# Antibody Fv designs against a YhbY family RNA-binding protein

The target is a YhbY family RNA-binding protein from Methanomicrobiales.

Target sequence: MNNDIFRDSIQDLRPTVWIGKQGCTDTIVEEIVQQLEKKKVIKVKCLRNTDVDPEDLARKAGAELAGVRGRTMILVKKRKN

Starting Fv, with heavy (HC) and light (LC) chains each numbered sequentially: VH: EVQLVQSGAEVKKPGASVKVSCEASGYNFADASTNWVRQATGQGPEWMGWMFAEYGLFGYAQKFQGRVTLTGDTSISTAYMELSSLRSEDTAVYYCARPKNEGVFDQNVYLDLWGRGTLVTVSS VL: DIVMTQSPSILSASVGDRVTITCRASQTINNRLAWYQQKPAEAPKLLIYKASTLQSGVPSRFSGSGSGTEFTLTISSLQPDDFGIYYCQQSQNFLINFGQGTKVEIK

Predicted starting complex, target first:
Amino acid sequence: MNNDIFRDSIQDLRPTVWIGKQGCTDTIVEEIVQQLEKKKVIKVKCLRNTDVDPEDLARKAGAELAGVRGRTMILVKKRKN
Amino acid sequence: EVQLVQSGAEVKKPGASVKVSCEASGYNFADASTNWVRQATGQGPEWMGWMFAEYGLFGYAQKFQGRVTLTGDTSISTAYMELSSLRSEDTAVYYCARPKNEGVFDQNVYLDLWGRGTLVTVSS
Amino acid sequence: DIVMTQSPSILSASVGDRVTITCRASQTINNRLAWYQQKPAEAPKLLIYKASTLQSGVPSRFSGSGSGTEFTLTISSLQPDDFGIYYCQQSQNFLINFGQGTKVEIK
């Protein structure tokens, strides 16, 4: 992914989910789903020494992956067809 | 039936701003981003930026950072491009365009639907 | 930015000719290239995307090839409707750059 195009809007987002040592738990996925029901876009930050696959997390949360930069990722709410 | 309808031609003085509108019809505006491309006479197209109004996400080409503002209003299926501090070299036809894709965020952009263009003339 | 360089700048041809336009990228863009046709006073029209995939409604005499840094657009038998200006566009990770154009005109 090329984060340069997303820089203008993404840099202003503050993380609302942090993923720590326990990794991508079911509780974290549920938190992401709940936040995306209230918000259309969230920023997730992985703490140091966590190993999270952004595409896999997006899939588990039923979200679209809009961008990745370093230890952060942007997830957006999928629209129902 | 699927179309982008742009506002009419504008004549501006140097230093002014211009705001061009682009109304989508025949598709769900909330499902797609809108790209903006300009073209001066005798020149190739020049990408200005994109805006995904449903998510409030946007990005600008570096050349236009600080002067361009892209916005959208999903309730009326309309995208807007505003360019400030106009100069004579900003005289061009300004196009809005929709990318070809099925996903919410397709990182590869191919523009399959274009507005007819809006001529903006900046005369000193 | 990725610089897209087209050749030739102007191509004079007759109806029925096979014409080839080339586009070179300053760095690899894999297959993330589109071709557009533009007629006077009109918006560009998408012809080919992903380097070689023909857009719906575009005549089969148009074809694209190449990957990496070198790409070609071929018109197998030029028709009167095909005169105009052709642009390549790279499309890697929302980074969008157009070539300077190739004008195809009547010989």

Every structure and outcome here reflects a computational model's view of the interface, and none is a laboratory measurement.

## The heavy-chain loops near target K40, V41 and E64

For HC E to Y at position 54 and V to W at position 104, the model expects binding to rise. Y54 gives up salt bridges with target K40 and R79, but lies against both and hydrogen-bonds to K40 through its backbone. W104 rests on target E64, which valine only grazed. Either larger side chain may supply useful surface, and both mutations are kept.

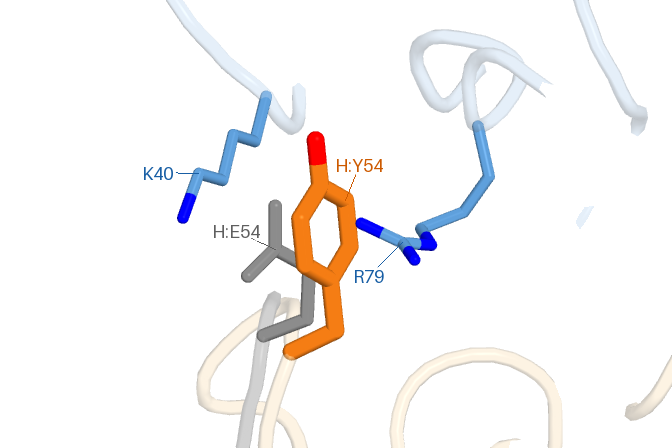
HC E to Y at position 54 beside target K40 and R79, with the old side chain gray, the new one orange and target residues blue. Each close-up shows one of several predicted models, with close polar atoms joined by dashes; the text counts only contacts that most of the models share.

Mutating HC Y to R at position 54 and Y to F at position 55 probably impairs binding severely. The model cannot place this design reliably. Arginine may be repelled by target K40 and R79, while phenylalanine lacks the hydroxyl that bonded to the target K77 backbone.

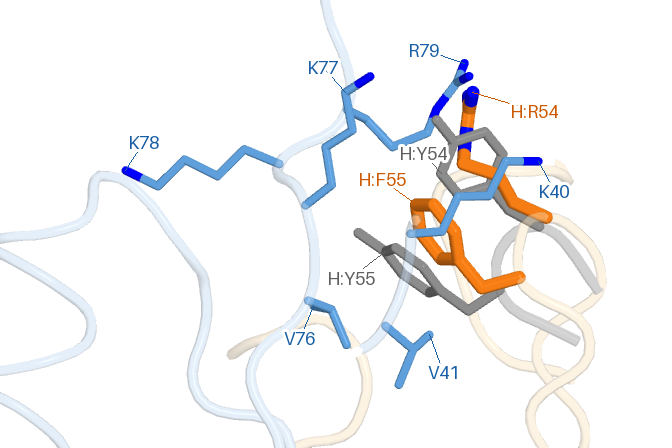
HC Y to R at position 54 and Y to F at position 55, overlaid on the earlier pose near target K40, K77 and R79.

The HC combination of A to V at position 30, L to M at position 57 and F to H at position 105 seems to hurt predicted binding. In a shifted pose, M57 adds target S9 and I10 to its V41 contact. However, V30 loses target R79, and H105 loses target A66 and V76, a nonpolar patch that may suit histidine poorly.

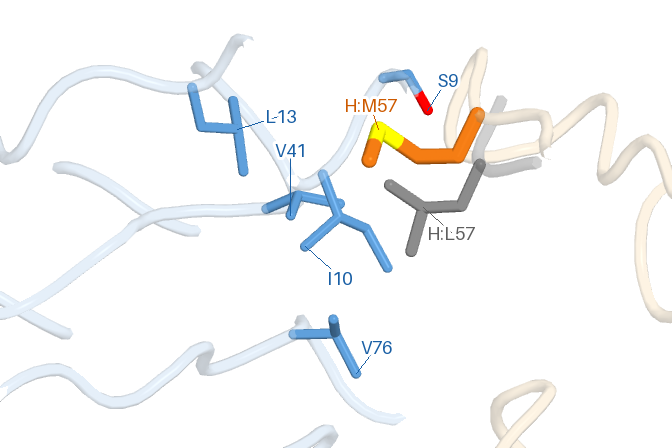
HC L to M at position 57, with target S9, I10 and V41.

## CDR-L3 and the heavy-chain loops

With HC G to V at position 103, plus LC Q to Y at position 92, N to G at position 93 and F to G at position 94, the modelled complex seems more tightly bound. The Fv repositions, giving up LC F94's contacts with target I5 and R69. HC V103 meets target E64, HC D31 meets target R79, and HC Q65 bonds to the target I5 backbone. The mutated LC residues make no lasting contact, so the gain may come through the HC. All four mutations carry forward.

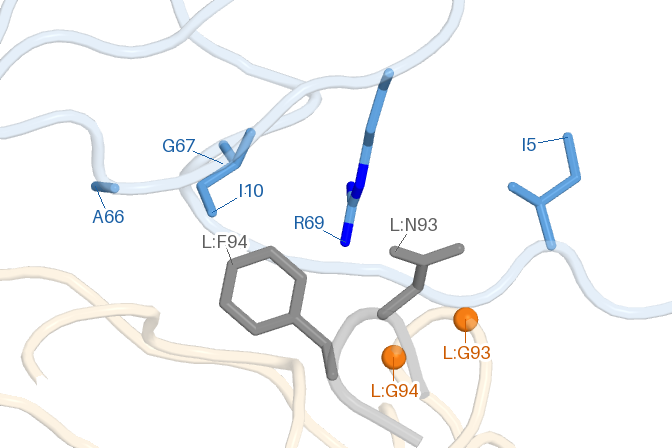
LC N to G at position 93 and F to G at position 94, with target I5 and R69.

After HC Y to F at position 55 and LC G to I at position 94, the binder is predicted to lose affinity relative to the best design so far. F55 keeps target K40 and V76 but loses V41 and the K77 hydrogen bond, suggesting that the hydroxyl matters. I94 reaches target R69, while the altered pose takes HC A30 and D31 out of their packing with target R79.

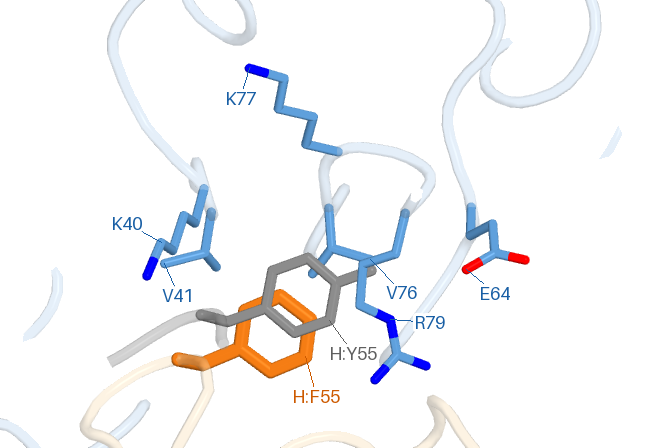
HC Y to F at position 55, with target K40, V41, V76 and K77.

## CDR-H1 and target R79

For HC N to D at position 28, D to L at position 31, F to Y at position 105 and Q to L at position 107, computed binding strength seems far lower than for the best design so far. No dependable pose emerges. Plausible costs are losing the D31 salt bridge to target R79 and adding a hydroxyl near target A66 and V76.

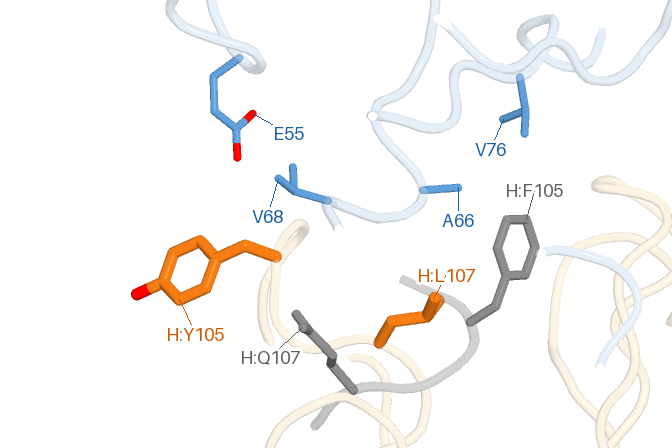
HC F to Y at position 105 and Q to L at position 107, overlaid on the earlier pose near target A66, V68 and V76.

For HC N to T at position 28, A to D at position 30 and G to M at position 59, the model expects stronger binding. M59 lies against target D8, which glycine only brushed, and HC F58 joins it as the pose adjusts. D30 hardly reaches target R79, though its charge is complementary, and T28 makes no stable contact. All three mutations are kept.

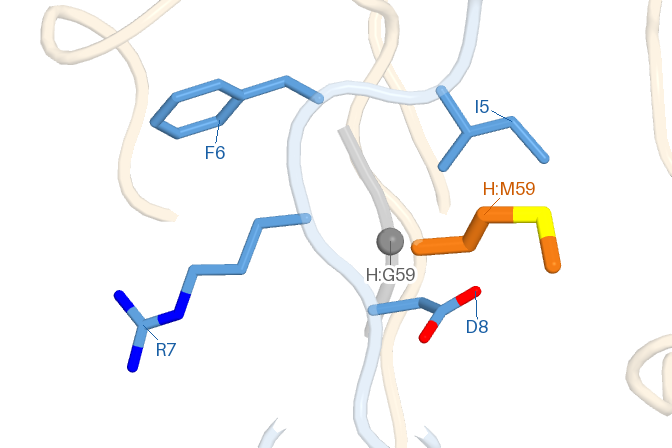
HC G to M at position 59, with target R7 and D8.

Mutating HC D to L at position 31, Y to R at position 54 and Y to K at position 55 probably weakens binding greatly. The model finds no trustworthy arrangement. The mutations remove a salt bridge to target R79 and the rings that covered target K40, V41 and V76, and the new positive charges likely repel this basic surface.

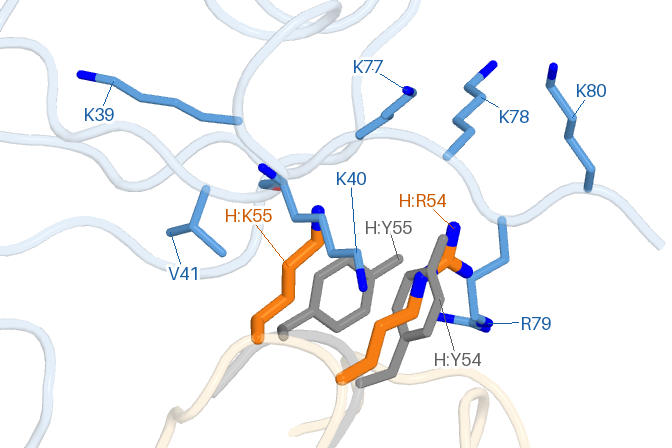
HC Y to R at position 54 and Y to K at position 55, overlaid on the earlier pose near target K40, K77 and R79.

## CDR-H2 and CDR-H3 near target D8, E64 and A66

The HC combination of M to G at position 59, P to S at position 99 and F to K at position 105 appears to hurt predicted binding. K105 forms a salt bridge with target E64 but abandons target D8, S9, I10 and A66. As the Fv moves, G59 gains a backbone bond with target I5, and HC Y60 loses its own with target R7.

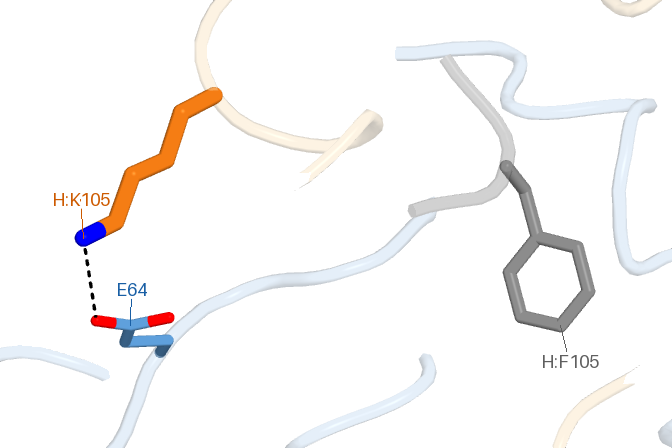
HC F to K at position 105 near target E64, with the old binder overlaid on the new pose.

With only HC M to G at position 59 and F to K at position 105, the modelled complex seems much more loosely bound. K105 again pairs with target E64, while HC Y54, F58 and Y60 lose their backbone bonds to target K40, S9 and R7, respectively. Position 99 has no stable target contact, so why the loss is milder with serine there is unclear.

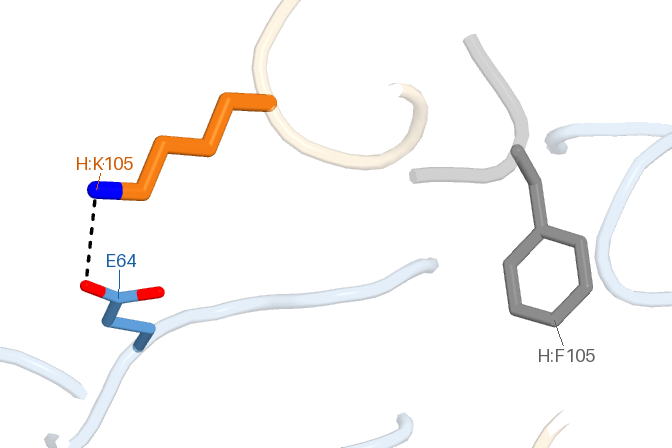
HC F to K at position 105 and target E64, with the old binder superimposed on the new pose.

After HC E to R at position 102 and LC R to W at position 32, the binder is expected to gain affinity over the best design so far. E102 placed a negative charge near target E64, and arginine turns that likely repulsion into a salt bridge. HC D30 also gains a salt bridge with target R79. W32 has no lasting target contact, though an indirect contribution is possible. Both mutations carry forward.

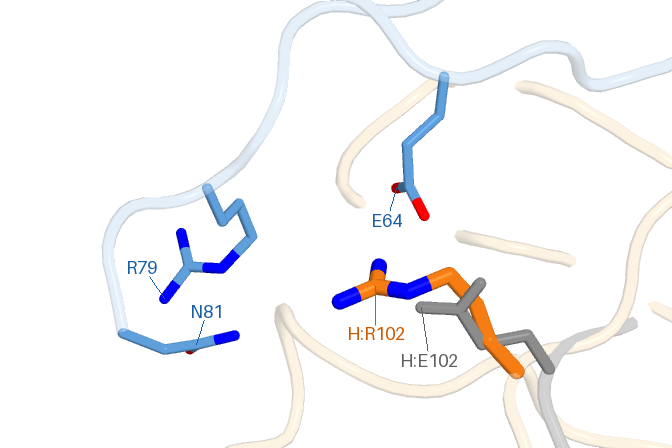
HC E to R at position 102, with target E64 and R79.

For HC M to G at position 59, F to K at position 105 and L to F at position 111, predicted binding strength seems far below that of the best design so far. G59 only skims target D8, and K105 loses target D8, I10 and the backbone bond with A66. The shifted pose also breaks the bond between HC Y60 and target R7, while F111 adds no stable contact.

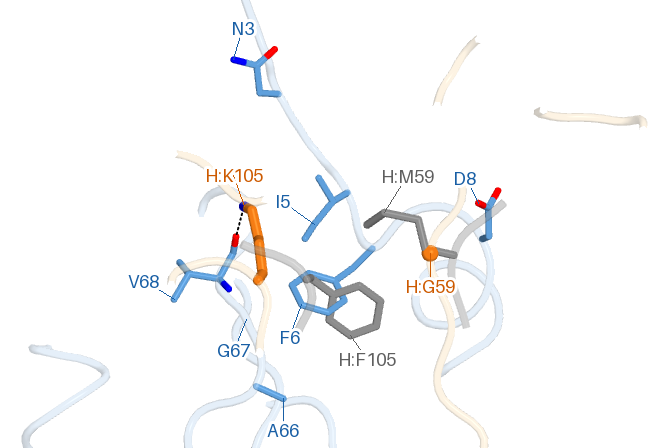
HC M to G at position 59 and F to K at position 105, with target I5, D8 and A66.

For HC M to G at position 59, P to S at position 99 and V to I at position 109, the model expects binding to fall sharply. Target D8 loses its close fit with HC positions 59 and 105, HC W104 leaves target V76, and HC Y60 loses its bond to target R7. Neither S99 nor I109 holds the target, so any effect may come through loop shape.

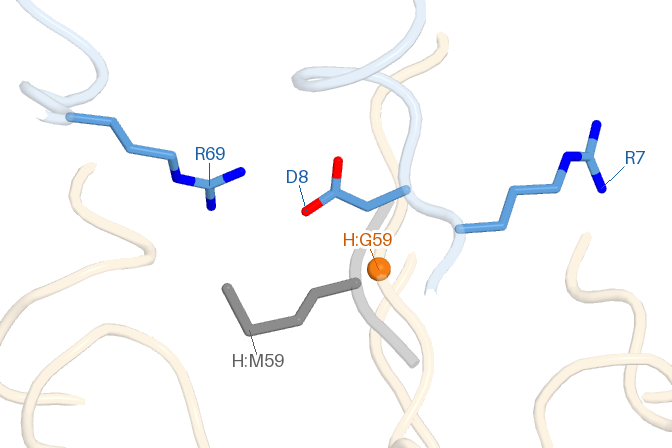
HC M to G at position 59, with target R7, D8 and R69.

Mutating HC M to G at position 59 and LC N to S at position 30 probably impairs binding, according to the model. The pose holds, but G59 scarcely reaches target D8, and HC F105 loses both D8 and its backbone bond with target A66. LC position 30 has no stable contact either way, making the missing methionine the likelier cause.

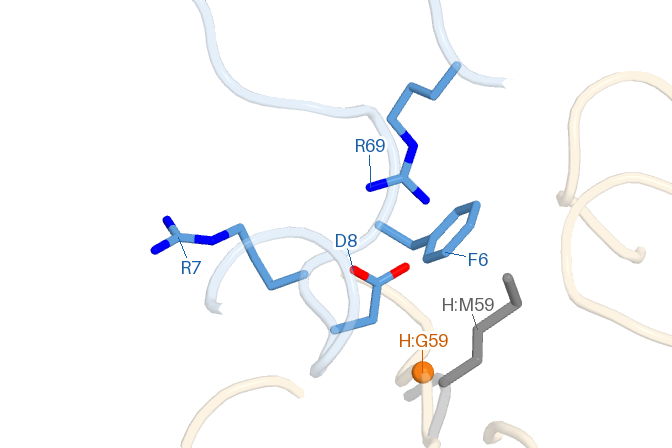
HC M to G at position 59, with target F6, R7 and D8.

Pairing HC M to G at position 59 with F to K at position 105, now alongside HC R102 and LC W32, seems to hurt predicted binding badly. K105 merely grazes target E64 and gives up phenylalanine's contacts. The Fv moves, and new contacts with target I5 and F6 apparently cannot offset the losses at target R7, D8, I10 and A66.

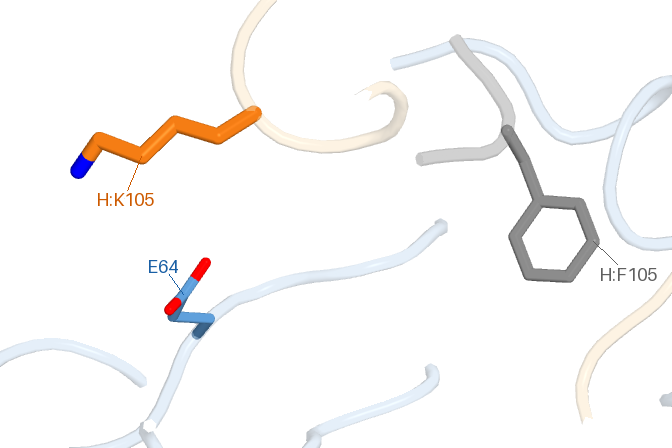
HC F to K at position 105 beside target E64, with the old binder placed on the new pose.

## Contacts with target R79, E64 and D8

With HC D to N at position 31 and R to K at position 102, the modelled complex seems about as tightly bound. K102 preserves the salt bridge to target E64. N31 hydrogen-bonds to target R79 in place of a salt bridge, which may suffice with HC D30 nearby. The best design so far stays unchanged.

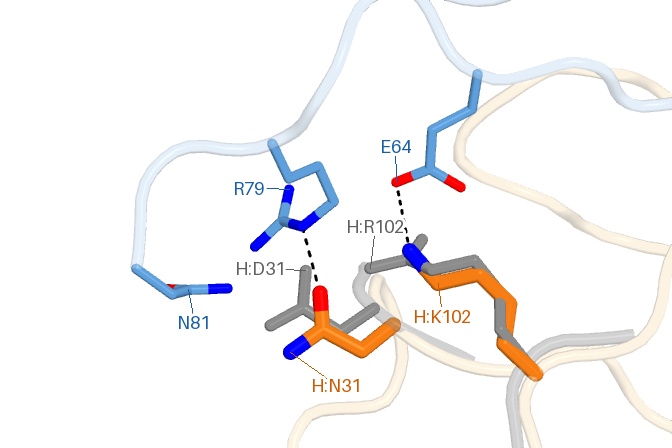
HC D to N at position 31 and R to K at position 102, with target E64 and R79.

After HC M to G at position 59 and V to I at position 109, the binder is predicted to lose affinity. G59 again makes only a glancing contact with target D8, and HC F105 loses D8 and its bond to target A66. The loss is smaller than when these mutations accompany HC S99, suggesting that proline helps hold CDR-H3 in this setting.

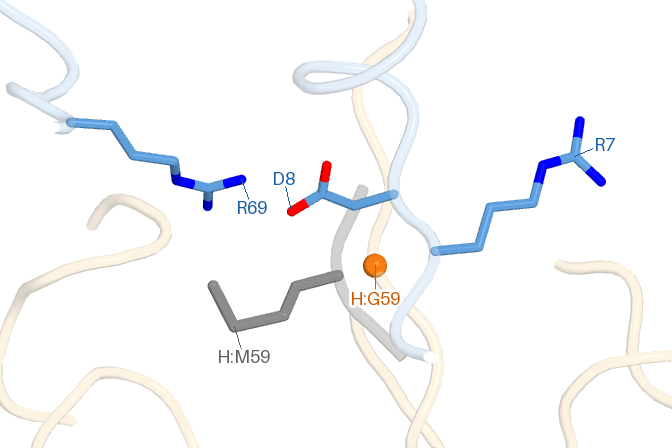
HC M to G at position 59, near target R7, D8 and R69.

## The whole interface

The best design overall is the one that adds HC R102 and LC W32, and its predicted binding is far stronger than that of the start, with a confidently modelled interface. It also carries HC T28, D30, Y54, M59, V103 and W104, and LC Y92, G93 and G94.

Final sequence: VH: EVQLVQSGAEVKKPGASVKVSCEASGYTFDDASTNWVRQATGQGPEWMGWMFAYYGLFMYAQKFQGRVTLTGDTSISTAYMELSSLRSEDTAVYYCARPKNRVWFDQNVYLDLWGRGTLVTVSS VL: DIVMTQSPSILSASVGDRVTITCRASQTINNWLAWYQQKPAEAPKLLIYKASTLQSGVPSRFSGSGSGTEFTLTISSLQPDDFGIYYCQQSYGGLINFGQGTKVEIK

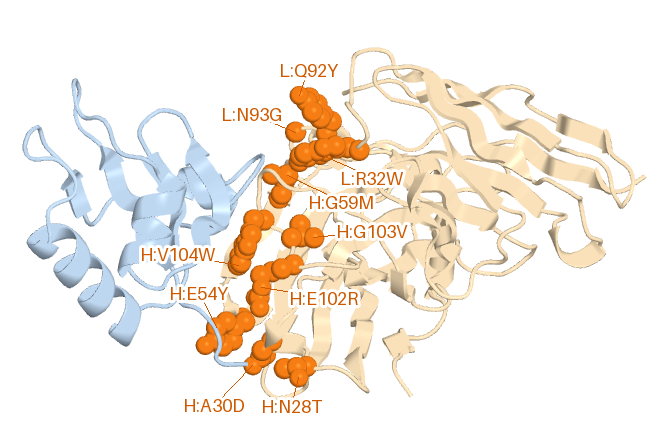
The final complex, with the target pale blue, the binder pale orange and side chains that differ from the start as orange spheres.

The predictions favor an interface carried by the HC. Tyrosines at HC positions 54 and 55 suit the surface around target K40, with Y55 also covering V41 and V76 and bonding to the K77 backbone. HC F58, M59 and Y60 hold target R7 to S9 through packing and backbone bonds. In CDR-H3, large aromatic side chains are favored, with W104 against target A66 and V76, and F105 against target D8 and I10. Complementary charges complete the site: arginine or lysine at HC position 102 faces target E64, and aspartates at HC positions 30 and 31 face target R79, with asparagine apparently tolerated at 31.

The predictions disfavor designs with positive charge at HC position 54 or 55, phenylalanine at 55, leucine at 31, a return to glycine at 59, or histidine, tyrosine or lysine at 105. Each of these comes with other mutations, so their individual effects remain inferences.